The target is a bacterial protein containing a polymerase nucleotidyl transferase domain: MDDHTRLLLSAFKSNLSRDTRDRIRSLRVFGSYARGEAEPDSDLDILALVDRWTPELQQAIADAAYRAMWDDDFKVILSPKVFTEEEFLTRLQQGYSFYRSVAKEAIAL

The starting binder is a nanobody: QVQLQESGGGLVQPGGSLRLSCAASGTIAKIVRLGWYRQAPGKERELVASIDFLGDTNYAESVEGRFTISRDNVKNTLYLQMNSLKPEDTAMYYCRDIVKGSWGQGTQVTVSS

Folding the sequences together gives this model.
Amino acid sequence: MDDHTRLLLSAFKSNLSRDTRDRIRSLRVFGSYARGEAEPDSDLDILALVDRWTPELQQAIADAAYRAMWDDDFKVILSPKVFTEEEFLTRLQQGYSFYRSVAKEAIAL
Amino acid sequence: QVQLQESGGGLVQPGGSLRLSCAASGTIAKIVRLGWYRQAPGKERELVASIDFLGDTNYAESVEGRFTISRDNVKNTLYLQMNSLKPEDTAMYYCRDIVKGSWGQGTQVTVSS
Repeated sequence: MDDHTRLLLSAFKSNLSRDTRDRIRSLRVFGSYARGEAEPDSDLDILALVDRWTPELQQAIADAAYRAMWDDDFKVILSPKVFTEEEFLTRLQQGYSFYRSVAKEAIAL
Repeated sequence: QVQLQESGGGLVQPGGSLRLSCAASGTIAKIVRLGWYRQAPGKERELVASIDFLGDTNYAESVEGRFTISRDNVKNTLYLQMNSLKPEDTAMYYCRDIVKGSWGQGTQVTVSS
């Protein structure tokens, strides 16, 4: 992962309030960036696993990502995907290919 | 409610090793986060190590580098490999389903010359 991507992810994390960070159980990169296959127009996909989903938590994570992108002149699109741990595990156990791929490739932030 | 049963405790000399096992009545692959806790006499239970369904682990500072938590979904067992044991590791060790709050009955580890 290059220096620019690391700075963007750092900005995203710092934009999360302490209360928001305390409600996130796992924060990971997945997709082309995690596989080392990112193209210039690739989204930087972020998995956020939470214990309980609320509209407020979803919005807080989205706002943190948007602010990071705004400050970076939208050079890279930061795409957070928010799931509860229980939901993610259920879908993974059901064999859905998206969940299996993410579980295999995702890199902890 | 998942039932948890620890085993593998015992008496060991300082510097020795033990491997604790935790068997579950249900499928551990469906458990979001499992952990090992310990309680020394007169102290509160403390988290020693945890592992989630994605394989992310966390360790107490006092055991990092010496203990390794792992899970084997085929054998349906949670493990704690304890190396370089010290007298301060002496405690009752418990397996826990951290999210659901279930506890095992514990297995005693005693580190003494």

The site combines a helical stretch of the target, from Glu85 to Gln93, with a strand bearing Arg25, Ser26 and Arg28, so it offers acidic, basic and hydrophobic surfaces. Residues are numbered sequentially along each chain, not by an antibody scheme. All structures and changes in binding here come from computation rather than measurement.

## Positions 32 and 58

The binder's Val32, in CDR1, rests against the target's Glu85 and Glu86, while Asn58, in CDR2, makes no lasting contact. Do isoleucine in place of Val32 and lysine in place of Asn58 help the binder stick?

Yes, predicted binding improves, and this variant becomes the running best. Ile32 meets the same glutamates and Lys58 finds no steady partner, so the contacts do not explain the gain.

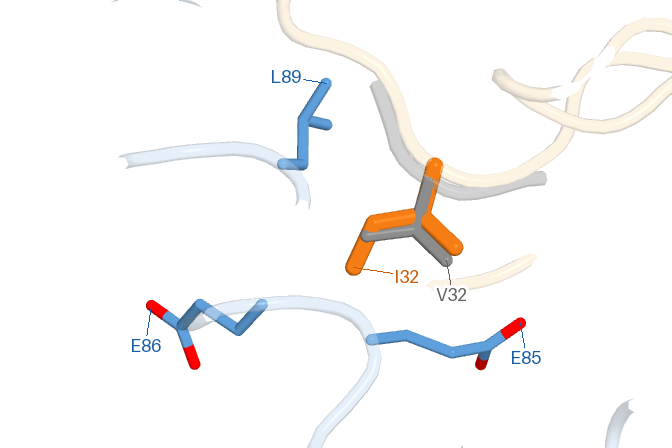
Isoleucine in place of Val32 beside the target's Glu85, Glu86 and Leu89, with the old side chain gray, the new one orange and target residues blue. Here and below, any dashes link polar atoms that lie close in one sampled model; some don't hold up in repeat predictions, and the text doesn't count them.

## Positions 33 and 54

The binder's Arg33 forms a salt bridge with the target's Glu85, near the like-charged Arg25, and its Leu54 lies against Arg28 and Ala103. Would lysine in place of Arg33 with glycine in place of Leu54 be preferred?

No, the running best is predicted to bind far better, and the variant has no reliable placement. Lysine keeps the charge but offers fewer hydrogen bonds, while glycine removes a hydrophobic side chain. Either could be responsible.

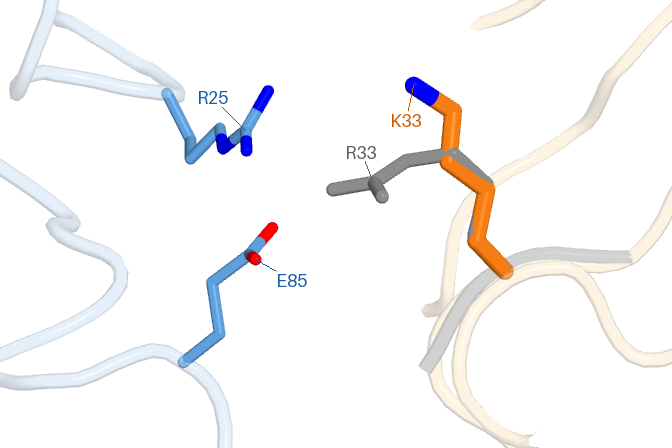
Lysine in place of Arg33, overlaid on the earlier pose, with the target's Arg25 and Glu85.

## Positions 29 and 54

The binder's Ala29 hydrogen-bonds through its backbone to the target's Gln93. With valine in place of Ala29, and methionine in place of Leu54 beside Arg28 and Ala103, would binding suffer?

No, it is expected to hold steady, and the running best stays. Val29 only grazes Leu89 and Gln93. Met54 keeps leucine's contacts, reaches Leu49 and Phe88, and adds a backbone hydrogen bond to Arg28. Gains and losses may cancel, or neither may matter much.

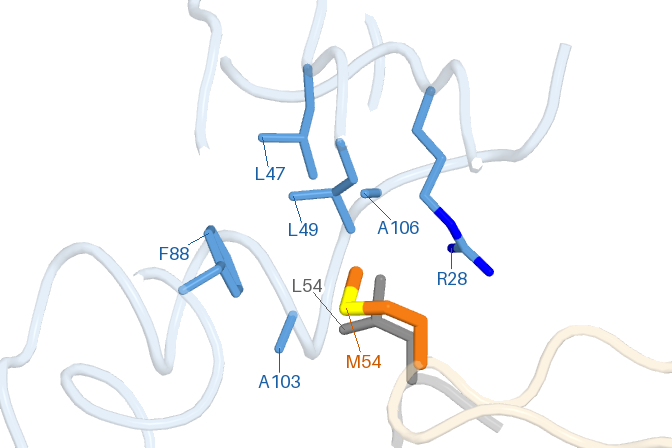
Methionine in place of Leu54 among the target's Arg28, Leu49, Phe88 and Ala103.

## Positions 30 and 54

The binder's Lys30 leans on the target's Gln93, and its Leu54 on Arg28 and Ala103. Is a variant with glutamine in place of Lys30 and valine in place of Leu54 worth pursuing?

No, its predicted binding is much weaker, with no dependable pose. Valine may be too short to cover the surface that leucine and methionine reach, though the glutamine could also contribute.

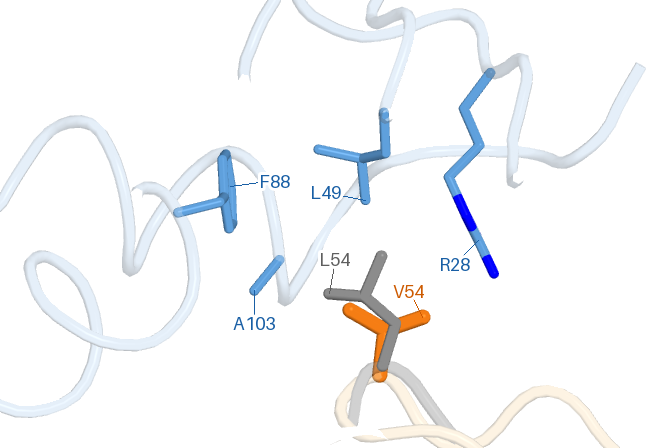
Valine in place of Leu54, overlaid on the earlier pose, with the target's Arg28, Leu49, Phe88 and Ala103.

## Position 53

The binder's Phe53, in CDR2, nestles among the target's Leu49, Glu85, Phe88, Leu89 and Leu92. How does isoleucine in place of Phe53 look?

Very poor: modelled binding deteriorates sharply, and no convincing complex forms. This lone swap shows that hydrophobicity is not enough. Isoleucine branches right beside the backbone, which probably gives it the wrong shape for this patch.

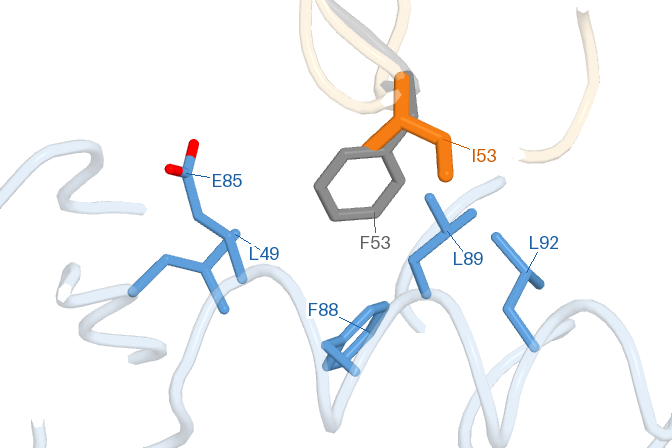
Isoleucine in place of Phe53, overlaid on the earlier pose, with the target's Leu49, Phe88, Leu89 and Leu92.

## Positions 33 and 56

The binder's Arg33 and Asp56 form salt bridges with the target's Glu85 and Arg28, respectively. Could tyrosine in place of Arg33 and alanine in place of Asp56 cost the binder some grip?

Yes, the predicted grip loosens greatly, leaving the pose uncertain. Neither new residue is charged, so losing both bridges is the likely cause, although their shares cannot be separated.

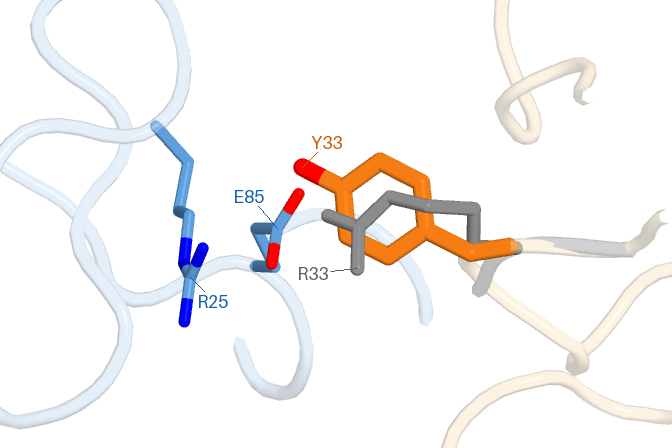
Tyrosine in place of Arg33, overlaid on the earlier pose, with the target's Arg25 and Glu85.

## Positions 33 and 56 again

Starting from the same bridges to the target's Glu85 and Arg28, do proline in place of Arg33 and serine in place of Asp56 make the binder stick better?

No, computed binding is far worse, without a trustworthy pose. Serine can hydrogen-bond but lacks aspartate's charge, and proline both removes a charge and constrains the backbone. The missing bridges again seem the simplest explanation.

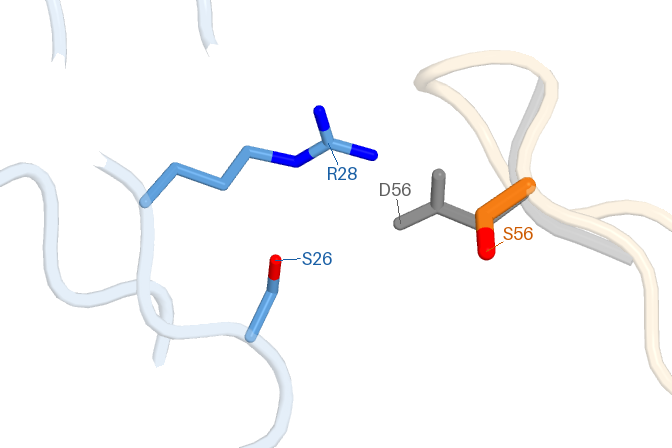
Serine in place of Asp56, overlaid on the earlier pose, with the target's Ser26 and Arg28.

## Positions 29 and 30

The binder's Ala29 and Lys30 both meet the target's Gln93, by backbone hydrogen bond and by packing. Would glycine in place of Ala29 with tyrosine in place of Lys30 be preferred?

No, neither design has a predicted edge, so the running best stays. Gly29 keeps the hydrogen bond, which needs no side chain, and Tyr30 takes over the packing. Lysine's charge appears dispensable here.

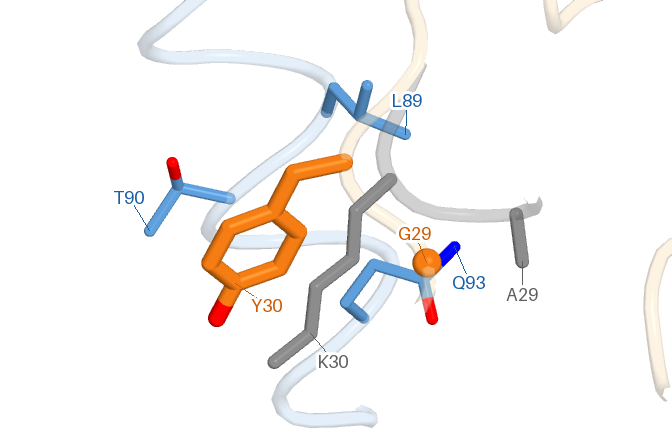
Glycine in place of Ala29 and tyrosine in place of Lys30, near the target's Leu89, Thr90 and Gln93.

## Positions 30 and 53

The binder's Lys30 touches the target's Gln93, and its Phe53 sits in the patch around Leu89. With isoleucine in place of Lys30 and histidine in place of Phe53, would binding suffer?

Yes, it is predicted to suffer badly, and the binder finds no clear position. Histidine's polar ring probably suits the surrounding leucines poorly, but an effect of Ile30 cannot be excluded.

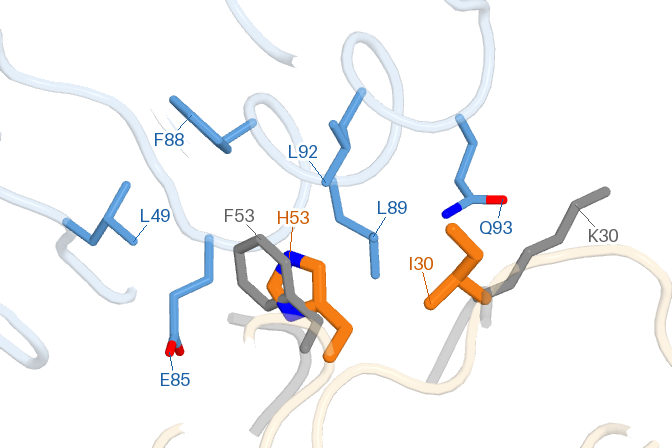
Isoleucine in place of Lys30 and histidine in place of Phe53, overlaid on the earlier pose, with the target's Phe88, Leu89, Leu92 and Gln93.

## Position 52

The binder's Asp52, in CDR2, sits close to the target's Glu85, another negative charge. Is asparagine in place of Asp52 worth pursuing?

Yes, it is predicted to bind better and becomes the running best. Asn52 hydrogen-bonds to Glu85, so a nearly identical shape apparently turns repulsion into attraction. Nearby, the binder's Leu54 gains a backbone hydrogen bond to Arg28, and its Asp56 settles against Ser26.

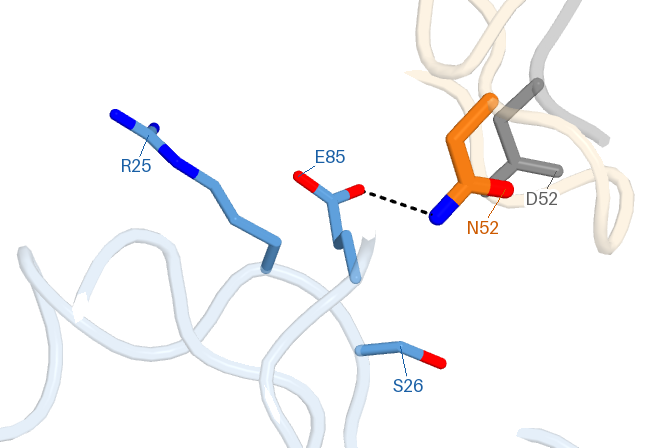
Asparagine in place of Asp52, with the target's Arg25, Ser26 and Glu85.

## Position 53 again

The binder's Phe53 still contacts the target's Leu49, Glu85, Phe88, Leu89 and Leu92. How does glutamate in place of Phe53 look?

Very poor: predicted binding drops steeply, and the pose becomes unreliable. Glutamate would bury a charge among hydrophobic residues and next to Glu85, both probably costly.

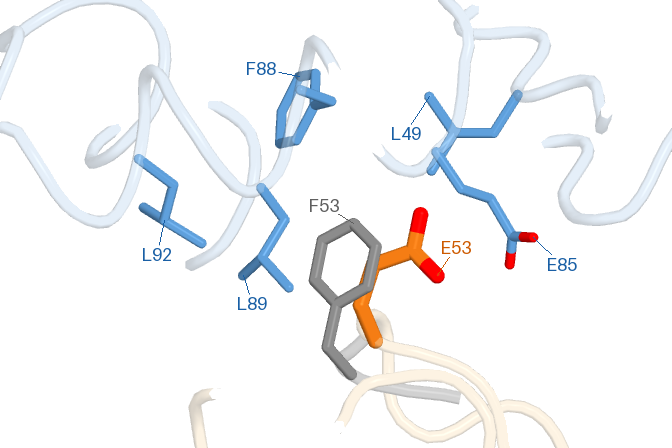
Glutamate in place of Phe53, overlaid on the earlier pose, with the target's Glu85, Phe88, Leu89 and Leu92.

## Positions 30 and 54 again

The binder's Lys30 now just brushes the target's Leu89 and Gln93, while its Leu54 contacts Arg28, Leu49 and Ala103. Could arginine in place of Lys30 and asparagine in place of Leu54 loosen the grip?

Yes, the modelled grip weakens severely, with no settled pose. Asn54 is the likelier cause, since it puts a polar amide on a largely hydrophobic surface while the other swap is conservative. Neither is tested alone, however.

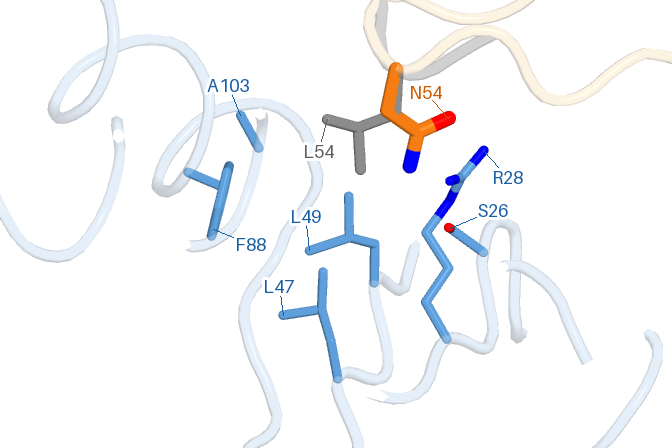
Asparagine in place of Leu54, overlaid on the earlier pose, with the target's Arg28, Leu49, Phe88 and Ala103.

## Positions 53 and 56

The binder's Phe53 occupies the target's hydrophobic patch, and its Asp56 hydrogen-bonds to Ser26 and pairs with Arg28. Do arginine in place of Phe53 and tyrosine in place of Asp56 improve binding?

No, predicted binding is much worse, and the binder cannot be placed with confidence. Putting a charge among leucines or removing the salt bridge could each account for this.

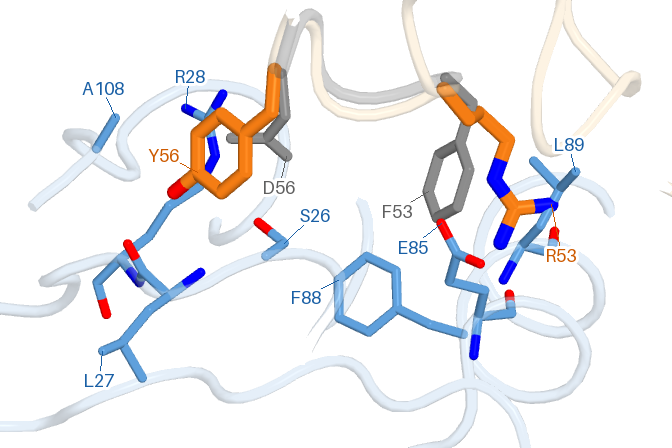
Arginine in place of Phe53 and tyrosine in place of Asp56, overlaid on the earlier pose, with the target's Ser26, Arg28, Phe88 and Leu89.

## Positions 53 and 99

The binder's Phe53 lies in the patch around the target's Leu89, whereas Val99, in CDR3, has no regular partner. Would leucine in place of Phe53 with tyrosine in place of Val99 be preferred?

Yes, this variant is predicted to bind better and becomes the running best. The pose shifts. Tyr99 hydrogen-bonds to Arg25 and Glu85 and rests on Glu86, while Leu53 touches only Leu89 and Gln93. Elsewhere on the binder, Ile32 reaches Thr90, Arg33 bonds to the backbone of Arg25, Asn52 meets Leu89, and Leu54 leaves Leu49 and Ala103. Tyrosine's new bonds may offset the reduced hydrophobic contact, but neither swap can be credited alone.

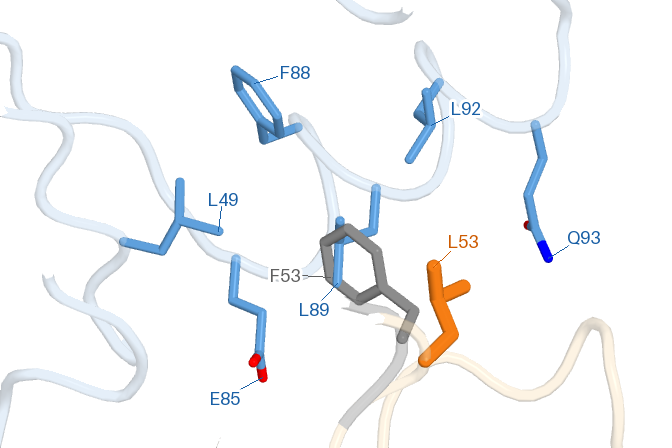
Leucine in place of Phe53, with the target's Phe88, Leu89, Leu92 and Gln93.

## Positions 32 and 53

The binder's Ile32 touches the target's Glu85, Glu86, Leu89 and Thr90, and its Leu53 touches Leu89 and Gln93. With leucine in place of Ile32 and methionine in place of Leu53, would binding suffer?

No, it is expected to improve, making this the running best. Leu32 keeps only Glu86 and Leu89, Met53 keeps only Leu89, and the binder's Leu54 stops packing on Arg28. These thinner contacts do not explain the gain, though side chains unbranched near the backbone may fit more comfortably.

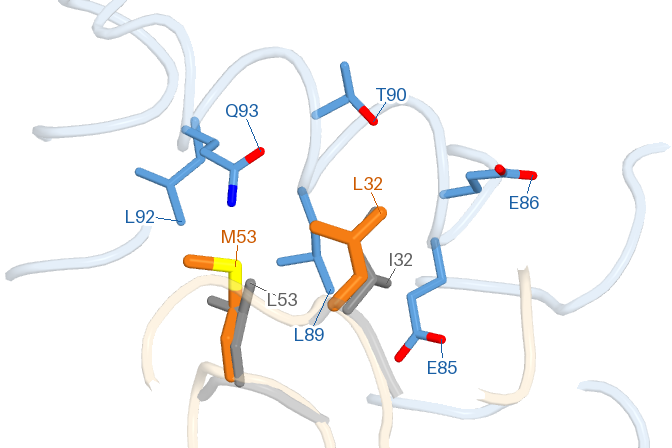
Leucine in place of Ile32 and methionine in place of Leu53, with the target's Glu85, Glu86, Leu89 and Gln93.

## Position 32

The binder's Leu32 rests on the target's Glu86 and Leu89. Is proline in place of Leu32 worth pursuing?

No, predicted binding is worse, and the running best stays. Pro32 retains only Leu89. The binder's Leu54 packs against Arg28 again, but hydrogen bonds vanish from Lys30 to Gln93, Asn52 to Ser26, and Tyr99 to Arg25. Proline's rigid ring probably distorts CDR1 and unsettles the wider interface.

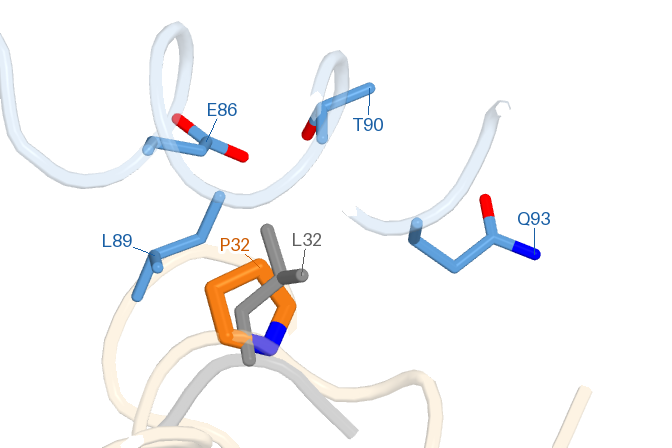
Proline in place of Leu32, with the target's Glu86, Leu89, Thr90 and Gln93.

## What the target wants

The best design overall carries Leu32, Asn52, Met53, Lys58 and Tyr99: QVQLQESGGGLVQPGGSLRLSCAASGTIAKILRLGWYRQAPGKERELVASINMLGDTKYAESVEGRFTISRDNVKNTLYLQMNSLKPEDTAMYYCRDIYKGSWGQGTQVTVSS

It is predicted to bind far better than the starting nanobody, and its interface is modelled with moderate confidence. Lys58, initially without a partner, now lies against the target's Arg25 and hydrogen-bonds to the backbone of Arg21 and Ile24. The binder's framework Glu61 pairs with Arg18.

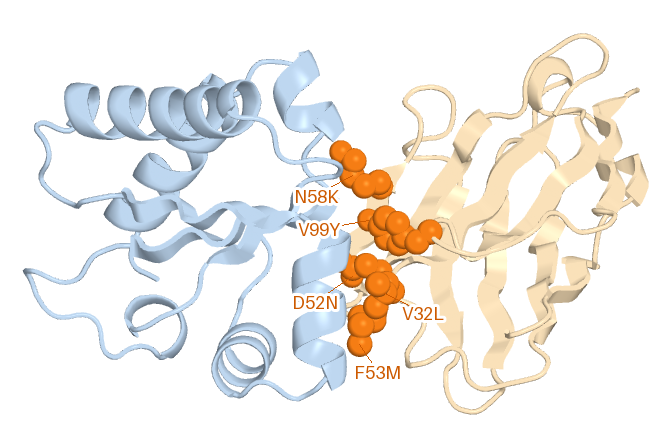
The final complex, with the target pale blue, the binder pale orange and side chains that differ from the start as orange spheres.

The predictions favor hydrophobic side chains around the target's Leu89: leucine at binder position 32, methionine at 53 and leucine at 54. Around the target's Glu85, they favor neutral hydrogen-bonding partners, Asn52 and Tyr99, alongside positive Arg33. Asp56 complements the target's Arg28, although Arg33 and Asp56 are only ever changed together with another residue. Positions 29 and 30 tolerate some variation.

The predictions argue against an acid at 52, proline at 32, and isoleucine or glutamate at 53. Paired swaps also caution against other polar residues at 53, short or polar residues at 54, and giving up the salt bridges at 33 and 56.